A minibinder against a bacterial ABC transporter ATP-binding protein

The starting design is a 77-residue minibinder that lays its first two helices and a later loop against its target, a bacterial ABC transporter ATP-binding protein. All structures here are models, and each gain, loss or tie in binding is a computed judgment, not a measurement.

Target sequence: MSEQPSAQAVAPGPQAETQVATQSDKILDVKDLHTYFFTDLGVARALNGVTYSIPREKVLGVVGESGCGKSVTALSIMQLVQPPGRIVRGEIVLHRQTGKGEEDVVITHLDRHSAEMRRIRGAEIAMIFQEPMTSLNPVYTIGAQIMEAVLLHHDVDKAEARARAIRMLDRVGMPSPEIVVDQYPHQISGGMRQRAMIALALSCSPSLLIADEPTTALDVTTEAQILDLMRELQHDIGMSIMFITHDLGVIAQMADEVVIMYLGRIVEQSPVVPLFYDPKHPYTKALLRSIPHISAERNKERLQPIRGVVPNPYSRISGCPFHPRCDSFMPGVCDVKVPGVTRLDDNRTVRCFLYSDRVEENNEQPS

Starting design: MKEEEREKVKKVMKLIHKFMVEEGRAVAFGFKEEYKELQESIDSDFDEFLKALGNFLKKASYYEDDEEIEKLKEAAS

Predicted structure:
């Protein structure tokens, strides 16, 4: 089945030649990504035409409720989708900077076992997780694990690798880094394990960090400290971050740009400030109203949780996937066709019939 | 857990570390739940460790050939 070629959405009035922002402005592009799971229960369409870009040396927030496709997107980028899951359509492009210029790597064309994919997973794109022990091996000291990354990427002896490990631990705010370097993960606190995980991820000198809910298990004070640390490191190093979370409050602190994901689709994309001041999609509006701190300042009404629950990935919803939970539902419109992408001004898009009549042009409908 | 069983656990965990480093550390995202369960079993009895290892190896087989998977099994035997 052929896809239509990438169609440029032309806003009324401009003309303009389509000038794609230079590829050097983005570290990674996700283009029309479809990832399906072919199970005994049927086909779960976890990702249904996901398109977005990660800006170079900035933070992209990826936001949505549990089960919306955030983690499957990260699995797809890293080529870790396992049977019965498969990337059935779309491309993922890493815009690598080299000493001699830019090199584009189409990750979706790589064999997941290839040496190139292993180098990407090993150094170019790092991940941190909600649980630090996902990254830490309990039978090695903290220092040994960091030194291994240093020795892989730099031509230094063990004494220098150790000194660099201590400096990285100090940089992430580890108390007594010269002691912690010789300790095992079980000998340090949970907050110290978080900092050790970050230190290890950064020791590969990655161009992109994917952070998967890295603060959800932390108390409020520790969360604030880790988020501040991550922002400082991002600015100092100049790396790009894809920050996955369900918490728009965290996004207000961390992100430069935001994508809002619902049932495997990007329903709104925006710079962070306009998203908070003028959310466009009803789902985005509902998410913002459910956050106590933000809701209280913008609206003196009581906090309102989002109505209903996220449907499972096998759900067969006619029309806009959000319409059963939508306060702006238009009968005969939202329950008939899936909204297409409407381009708004100033680097914003939205999938909602409030803003245009555009219909999703894909022949395959969700469920 | 017997002393010899603890040495087998340590050897298996070192082989898993080498595997993850060779595949790229981010590969852990593909089996984070299985790896978490394995780590939680290290101080349990050896039968629980072997069960968690079996679940981990099912996931790991998508990334390594049968020879590397057999090395892990042999280290645990």
């Amino acid at each position: 089945m052929s896809e239509q070629p990438s169609a440029q959405a032309v806003a009324p009035g401009p003309q303009a030649e389509t000038q794609v922002a230079t590829q050097s402005d983005k570290i990674l592009d996700v283009k029309d990504l479809h990832t399906y799971f072919f199970t005994d229960l049927g086909v779960a369409r976890a990702l249904n035409g996901v398109t977005y870009s990660i800006p170079r040396e900035k933070v992209l927030g990826v936001v949505g409720e549990s089960g919306c496709g955030k983690s499957v997107t990260a699995l797809s980028i890293m080529q870790l989708v396992q049977p019965p899951g498969r990337i059935v359509r779309g491309e993922i492009v890493l815009h690598r900077q080299t000493g001699k210029g830019e090199e584009d790597v189409v990750i979706t064309h790589l064999d997941r076992h290839s040496a190139e994919m292993r180098r990407i997973r090993g150094a170019e794109i790092a991940m941190i997780f909600q649980e630090p022990m996902t990254s830490l091996n309990p039978v090695y000291t903290i220092g040994a694990q960091i030194m291994e990354a240093v020795l892989l990427h730099h031509d230094v002896d063990k004494a220098e690798a150790r000194a660099r490990a201590i400096r990285m631990l100090d940089r992430v705010g580890m108390p007594s880094p010269e002691i912690v370097v010789d300790q095992y993960p079980h000998q340090i606190s949970g907050g110290m394990r978080q900092r050790a995980m970050i230190a290890l991820a950064l020791s590969c000198s990655p161009s992109l960090l994917i952070a998967d809910e890295p603060t959800t298990a932390l108390d409020v004070t520790t969360e604030a400290q880790i988020l501040d640390l991550m922002r400082e490191l991002q600015h100092d190093i100049g790396m790009s971050i894809m920050f996955i979370t369900h918490d728009l409050g965290v996004i207000a602190q961390m992100a430069d740009e935001v994508v809002i994901m619902y049932l495997g689709r990007i329903v709104e994309q925006s710079p962070v400030v306009p998203l908070f001041y003028d959310p466009k999609h009803p789902y985005t509006k509902a998410l913002l109203r459910s956050i106590p701190h933000i809701s209280a300042e913008r609206n003196k009404e009581r906090l309102q949780p989002i109505r209903g629950v996220v449907p499972n990935p096998y759900s067969r919803i006619s029309g806009c996937p959000f319409h059963p939970r939508c306060d702006s539902f238009m009968p005969g419109v939202c329950d008939v066709k899936v909204p297409g992408v409407t381009r708004l001004d100033d680097n914003r898009t939205v999938r909602c019939f409030l803003y245009s009549d555009r219909v999703e042009e894909n022949n395959e409908q969700p469920s | 857990m017997k002393e010899e069983e603890r040495e087998k656990v340590k050897k298996v965990m070192k082989l898993i570390h080498k595997f993850m480093v060779e595949e790229g550390r981010a590969v852990a995202f593909g089996f984070k739940e299985e790896y978490k369960e394995l780590q939680e079993s290290i101080d349990s009895d050896f039968d629980e460790f072997l069960k968690a290892l079996g679940n981990f190896l099912k996931k790991a087989s998508y990334y390594e050939d049968d020879e590397e998977i057999e090395k892990l099994k042999e280290a645990a035997s």

The binder's first helix runs along target residues N137 to Y140 and reaches E148, R118 and R121. Its second helix sets F29 among mostly nonpolar target side chains, while Y35 and Q39 hydrogen-bond to the target's stretch from M133 to N137. Binder loop residues Y62 and Y63 lie by the target's Q82. Each design below is made from the best so far, called the parent.

The first design combines F29K and Y63W. F29 rests against target residues including L75, M127, F129 and D212, and Y63 hydrogen-bonds to the target's Q82 and L80 backbone. Predicted binding is far weaker. No reliable pose emerges, so the loss cannot be traced to either edit.

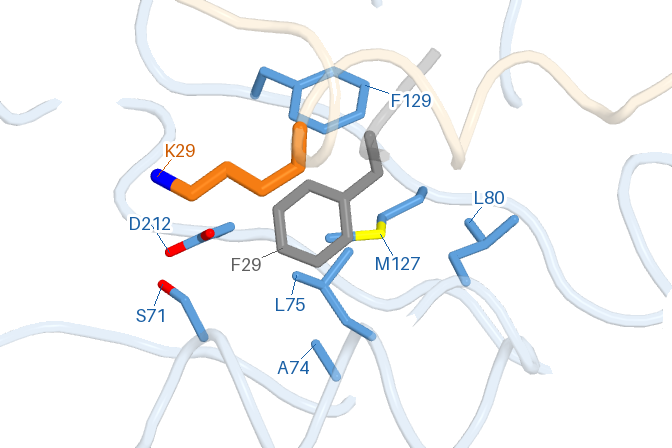
F29K near target L75, M127, F129 and D212, with the old side chain gray, the new one orange and target residues blue. Throughout, dashed lines are the polar contacts of just the one model drawn; the text counts only contacts that most of the models share.

H17F and Y35F come next. In the first helix, H17 leans on the target's Y140 and hydrogen-bonds to E148; in the second, Y35 touches target T134 and hydrogen-bonds to N137. The design underperforms in silico, and its placement is uncertain. Both edits remove hydrogen-bonding groups, but their effects cannot be separated.

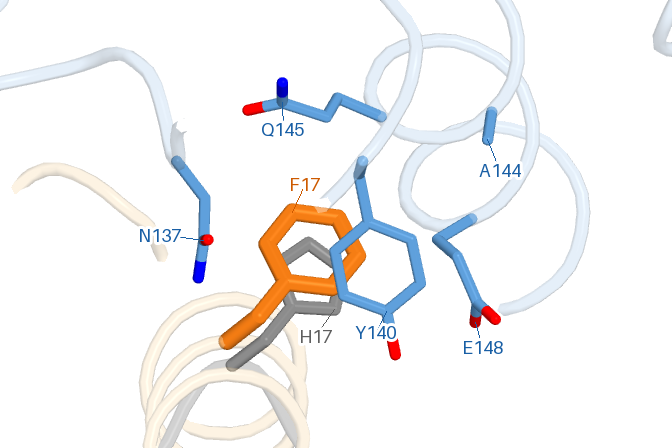
H17F beside target N137, Y140, Q145 and E148.

R25L replaces a second-helix arginine that forms a salt bridge with target E148, hydrogen-bonds to the Q145 backbone and touches L200. This design is expected to be a stronger binder and becomes the parent. Leucine keeps only the L200 contact, which suggests that nonpolar packing here is worth more than polar bonds that require stripping water from a charge.

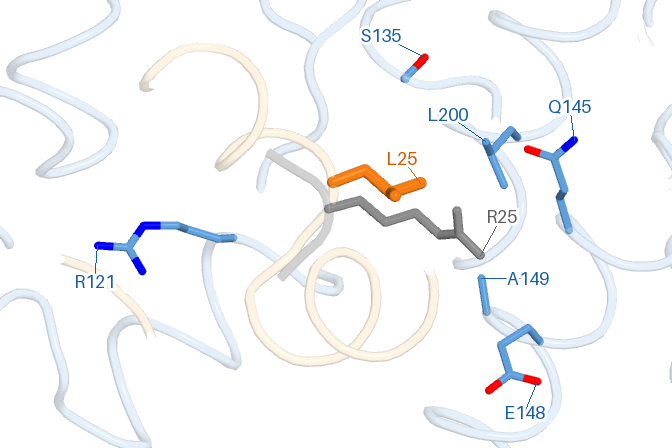
R25L with target Q145, E148 and L200.

A28Q and Y35E alter two second-helix residues that both rest on target T134, with Y35 also bonding to N137. The predicted effect is strongly negative, and the model finds no convincing pose. Crowding at position 28 or loss of the ring at 35 could each be responsible.

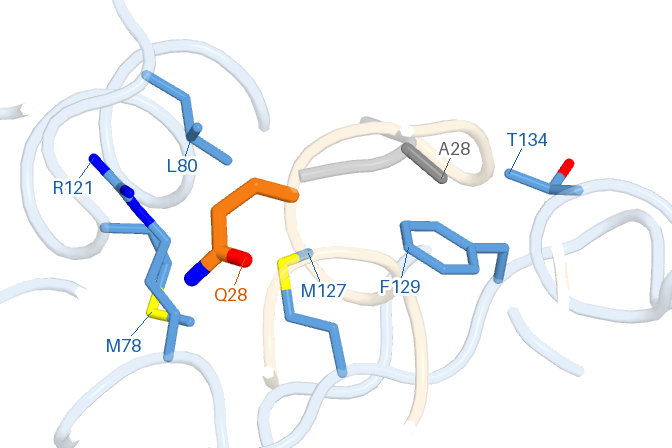
A28Q, laid onto the parent's pose, near target M127, F129 and T134.

V27I enlarges a second-helix valine that sits against target L80. The design scores below the parent. Despite its size, isoleucine only grazes L80, and although the binder's E64 gains a salt bridge to target R118, its Y35 loses the bond to N137. The extra carbon may shift how the helix sits.

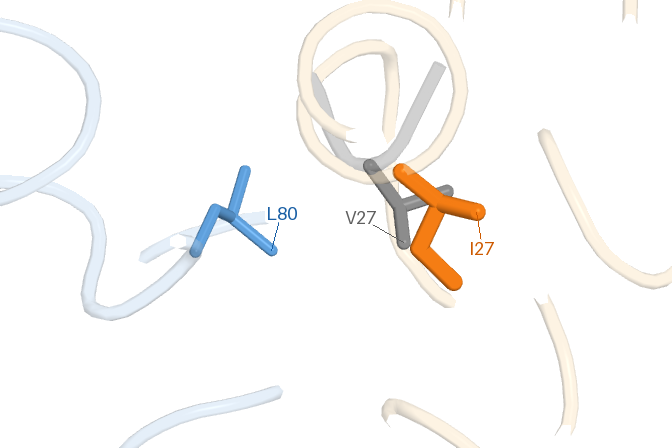
V27I beside target L80.

M13N changes a first-helix methionine that lies over target P138 and V139 and bonds to N137 through its backbone. Predicted binding is much weaker. With no dependable pose to inspect, the reason is a guess, but a short polar amide is probably poor cover for this nonpolar patch.

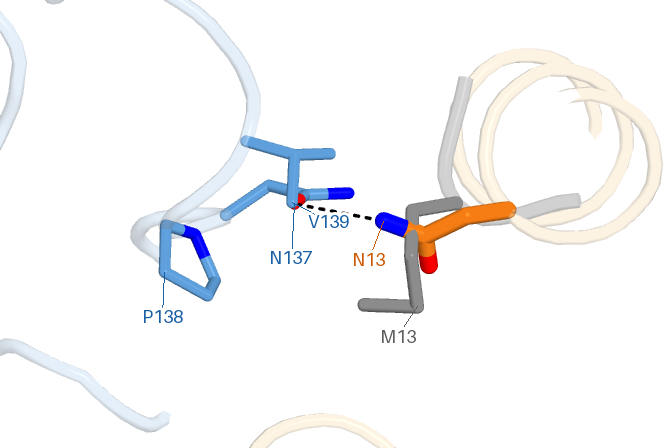
M13N by target N137, P138 and V139.

E23Q is paired with Q39W. E23 makes salt bridges to target R118 and R121, while Q39 touches M133 and P138 and bonds to the M133 and L136 backbone. The design ties with the parent in silico and is not kept. Q23 loses the salt bridges, whereas W39 preserves the old contacts and reaches target P185. A loss and a gain may cancel, or both may be minor.

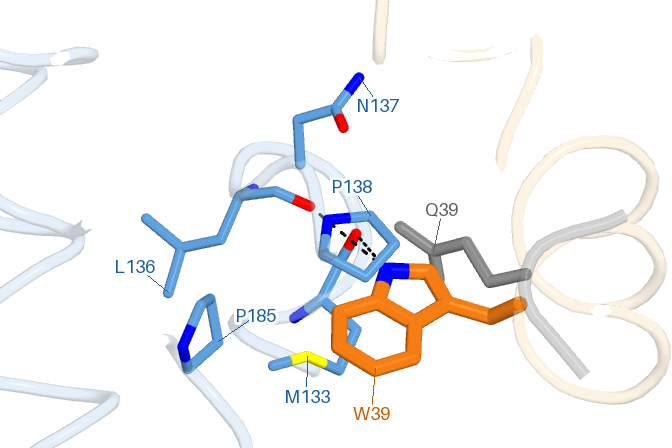
Q39W with target M133, L136, P138 and P185.

A26P and G30V both fall in the second helix, where A26 touches target M127 and the G30 backbone bonds to Q82. The predicted effect is positive, and both edits carry forward. P26 adds contacts with target M78 and R121, and V30 settles against L80 and Q82. Fuller packing is a plausible cause, and proline may also stiffen the start of the helix, though neither edit can be credited separately.

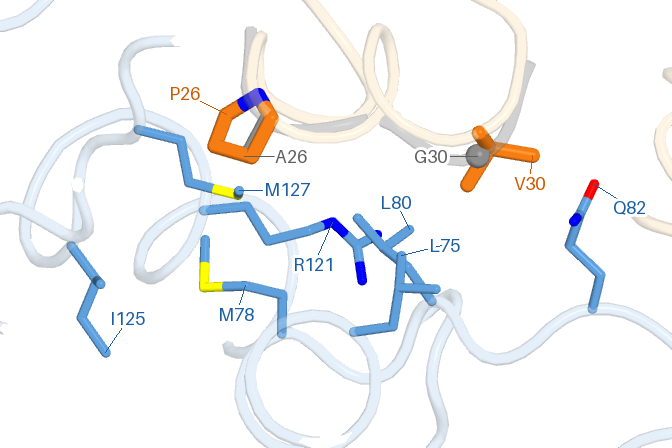
A26P and G30V among target M78, L80, Q82, R121 and M127.

F29K now appears alone, replacing a ring that contacts target S71, L75, F129 and D212. The design is expected to be a far weaker binder, and no pose is trustworthy. In this parent, lysine apparently cannot make up for the lost aromatic packing.

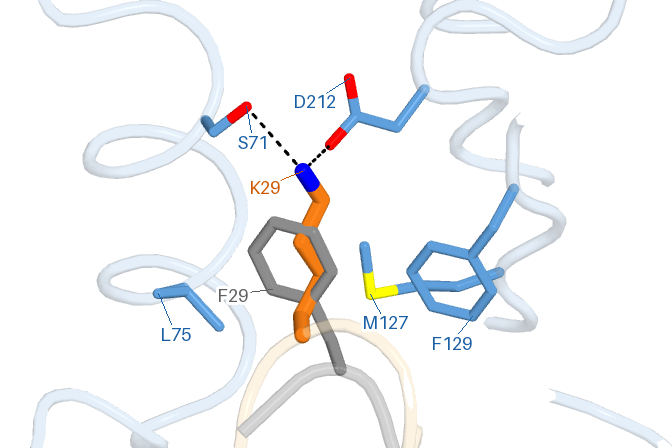
F29K near target S71, L75, F129 and D212.

The next design joins E22K and P26R. E22, in the first helix, only brushes target R118 and L152, while P26 nestles against M78, R121 and M127. It scores far below the parent. K22 remains peripheral, and R26 adds hydrogen bonds to the target backbone at R121 and I125. These may not repay placing a charge among methionines and next to an arginine, though the edits are not separated here.

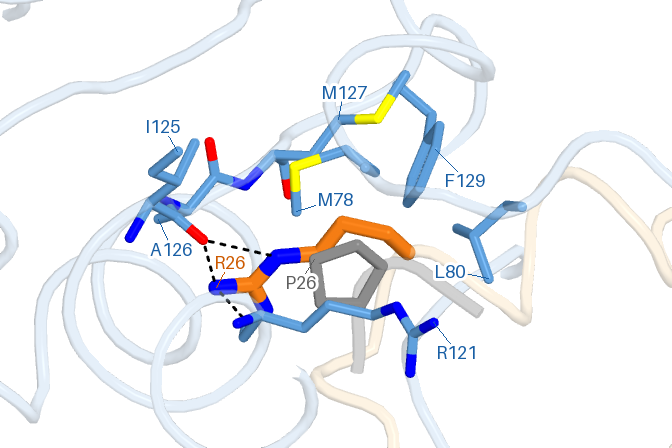
P26R among target M78, R121, I125 and M127.

Y63W returns by itself, at a loop tyrosine that now contacts only target H113. Predicted binding is essentially unchanged, so the parent stays. Tryptophan spreads onto target L80, Q82, R112 and R121, while the binder's Y62 loses P83. A wider footprint at this loop seems to bring no net benefit.

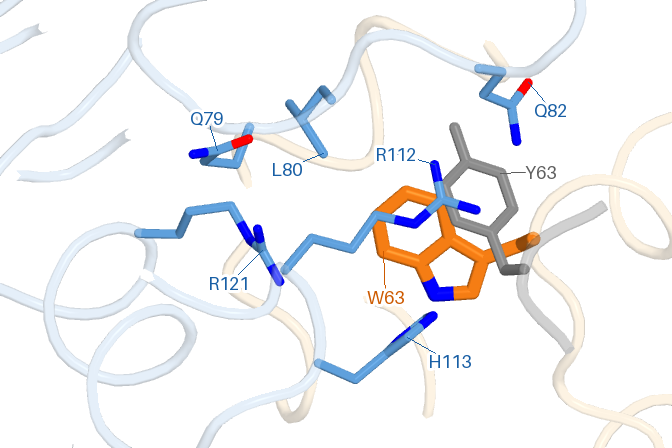
Y63W with target L80, Q82, R112, H113 and R121.

E22R reverses the charge of the glutamate that skims target R118 and L152. The design outperforms the parent in silico and replaces it. R22 lies against R118, bringing like charges close. Arginines can stack their flat ends, but the contacts do not clearly explain the gain.

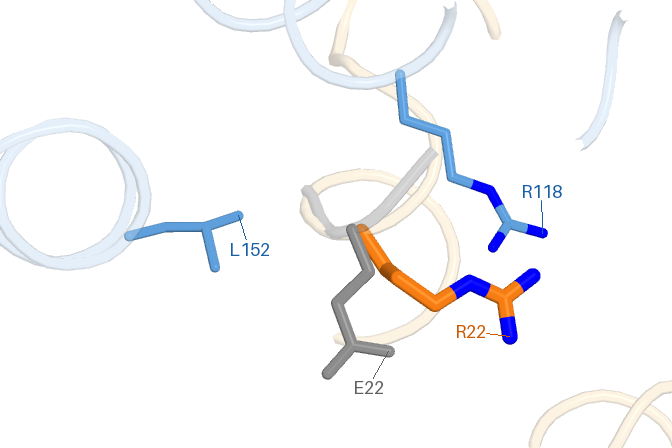
E22R beside target R118 and L152.

H17F and F29K are then combined. H17 touches target Y140 and Q145 and bonds to E148, and F29 contacts S71, L75, M127 and F129. Predicted binding is stronger, and both edits are kept. F17 lies across target N137, Y140, Q145 and E148, and the binder's K18 gains a salt bridge to E148. K29 retains the ring's partners and forms a salt bridge with target D212. Since F29K alone fared badly earlier, it may depend on F17, R22 or both to hold a pose in which its charge is paired.

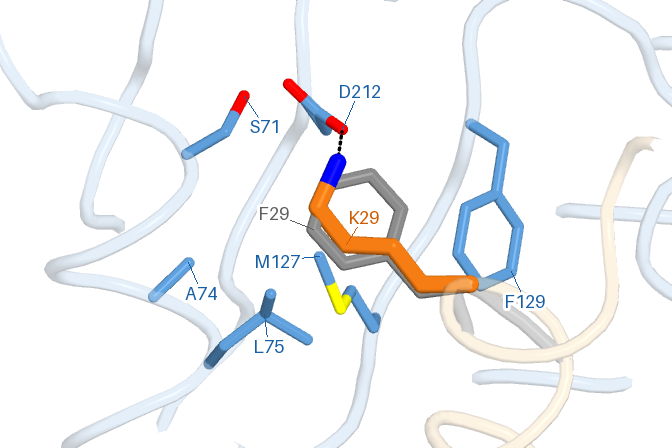
F29K with target S71, L75, M127, F129 and D212.

L25M swaps the leucine resting on target L200 for a more flexible side chain. The predicted effect is neutral, and leucine stays. Methionine touches target S135 instead, suggesting some freedom in how an uncharged side chain fills this space.

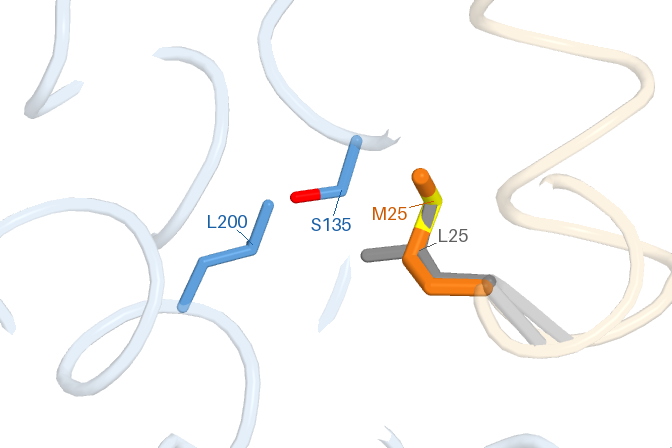
L25M with target S135 and L200.

P26K replaces the proline lodged against target M78, R121 and M127. The design underperforms badly in silico. Like arginine before it, lysine bonds to the target backbone at R121 and I125, while the binder's K18 salt bridge and the M13 contact with target P138 disappear. Together, the two results suggest that a long positive side chain is a poor substitute for proline here.

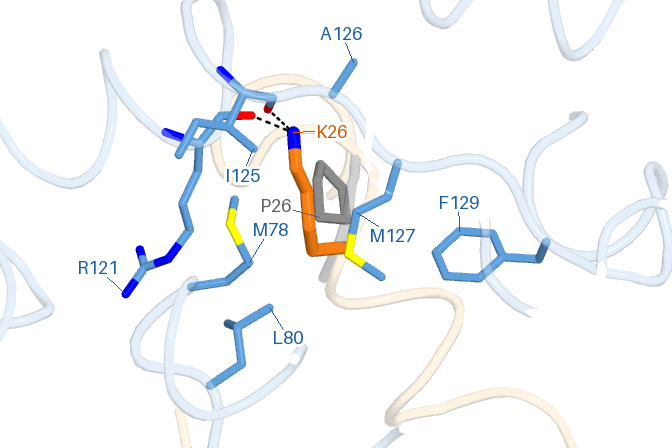
P26K among target M78, R121, I125 and M127.

The best design overall is the one that added H17F and F29K, and it also carries E22R, R25L, A26P and G30V. Its modelled interface is confident, and it is expected to be a far stronger binder than the start.

Final design: MKEEEREKVKKVMKLIFKFMVREGLPVAKVFKEEYKELQESIDSDFDEFLKALGNFLKKASYYEDDEEIEKLKEAAS

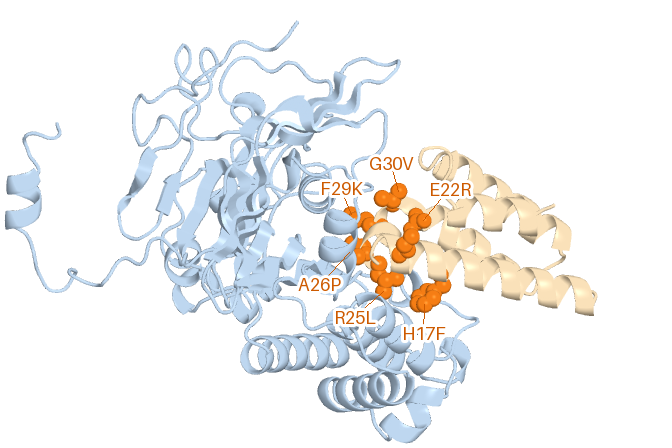
The final complex, with the target pale blue, the binder pale orange and side chains that differ from the start as orange spheres.

For this target, the predictions favor nonpolar side chains along the binder's second helix: leucine or methionine at 25 near target S135 and L200, valine at 27 against L80, and, as a pair, proline at 26 by M78 and M127 with valine at 30. In the first helix they favor methionine at 13 over target P138 and V139, and arginine at 22 beside R118. Position 29 takes phenylalanine, or a lysine paired with target D212 when F17 and R22 are also present. Y35 seems worth keeping, although it was only ever changed alongside other edits, while positions 23, 39 and 63 appear more tolerant. The predictions argue against asparagine at 13, isoleucine at 27, long positive side chains at 26, and lysine at 29 introduced on its own.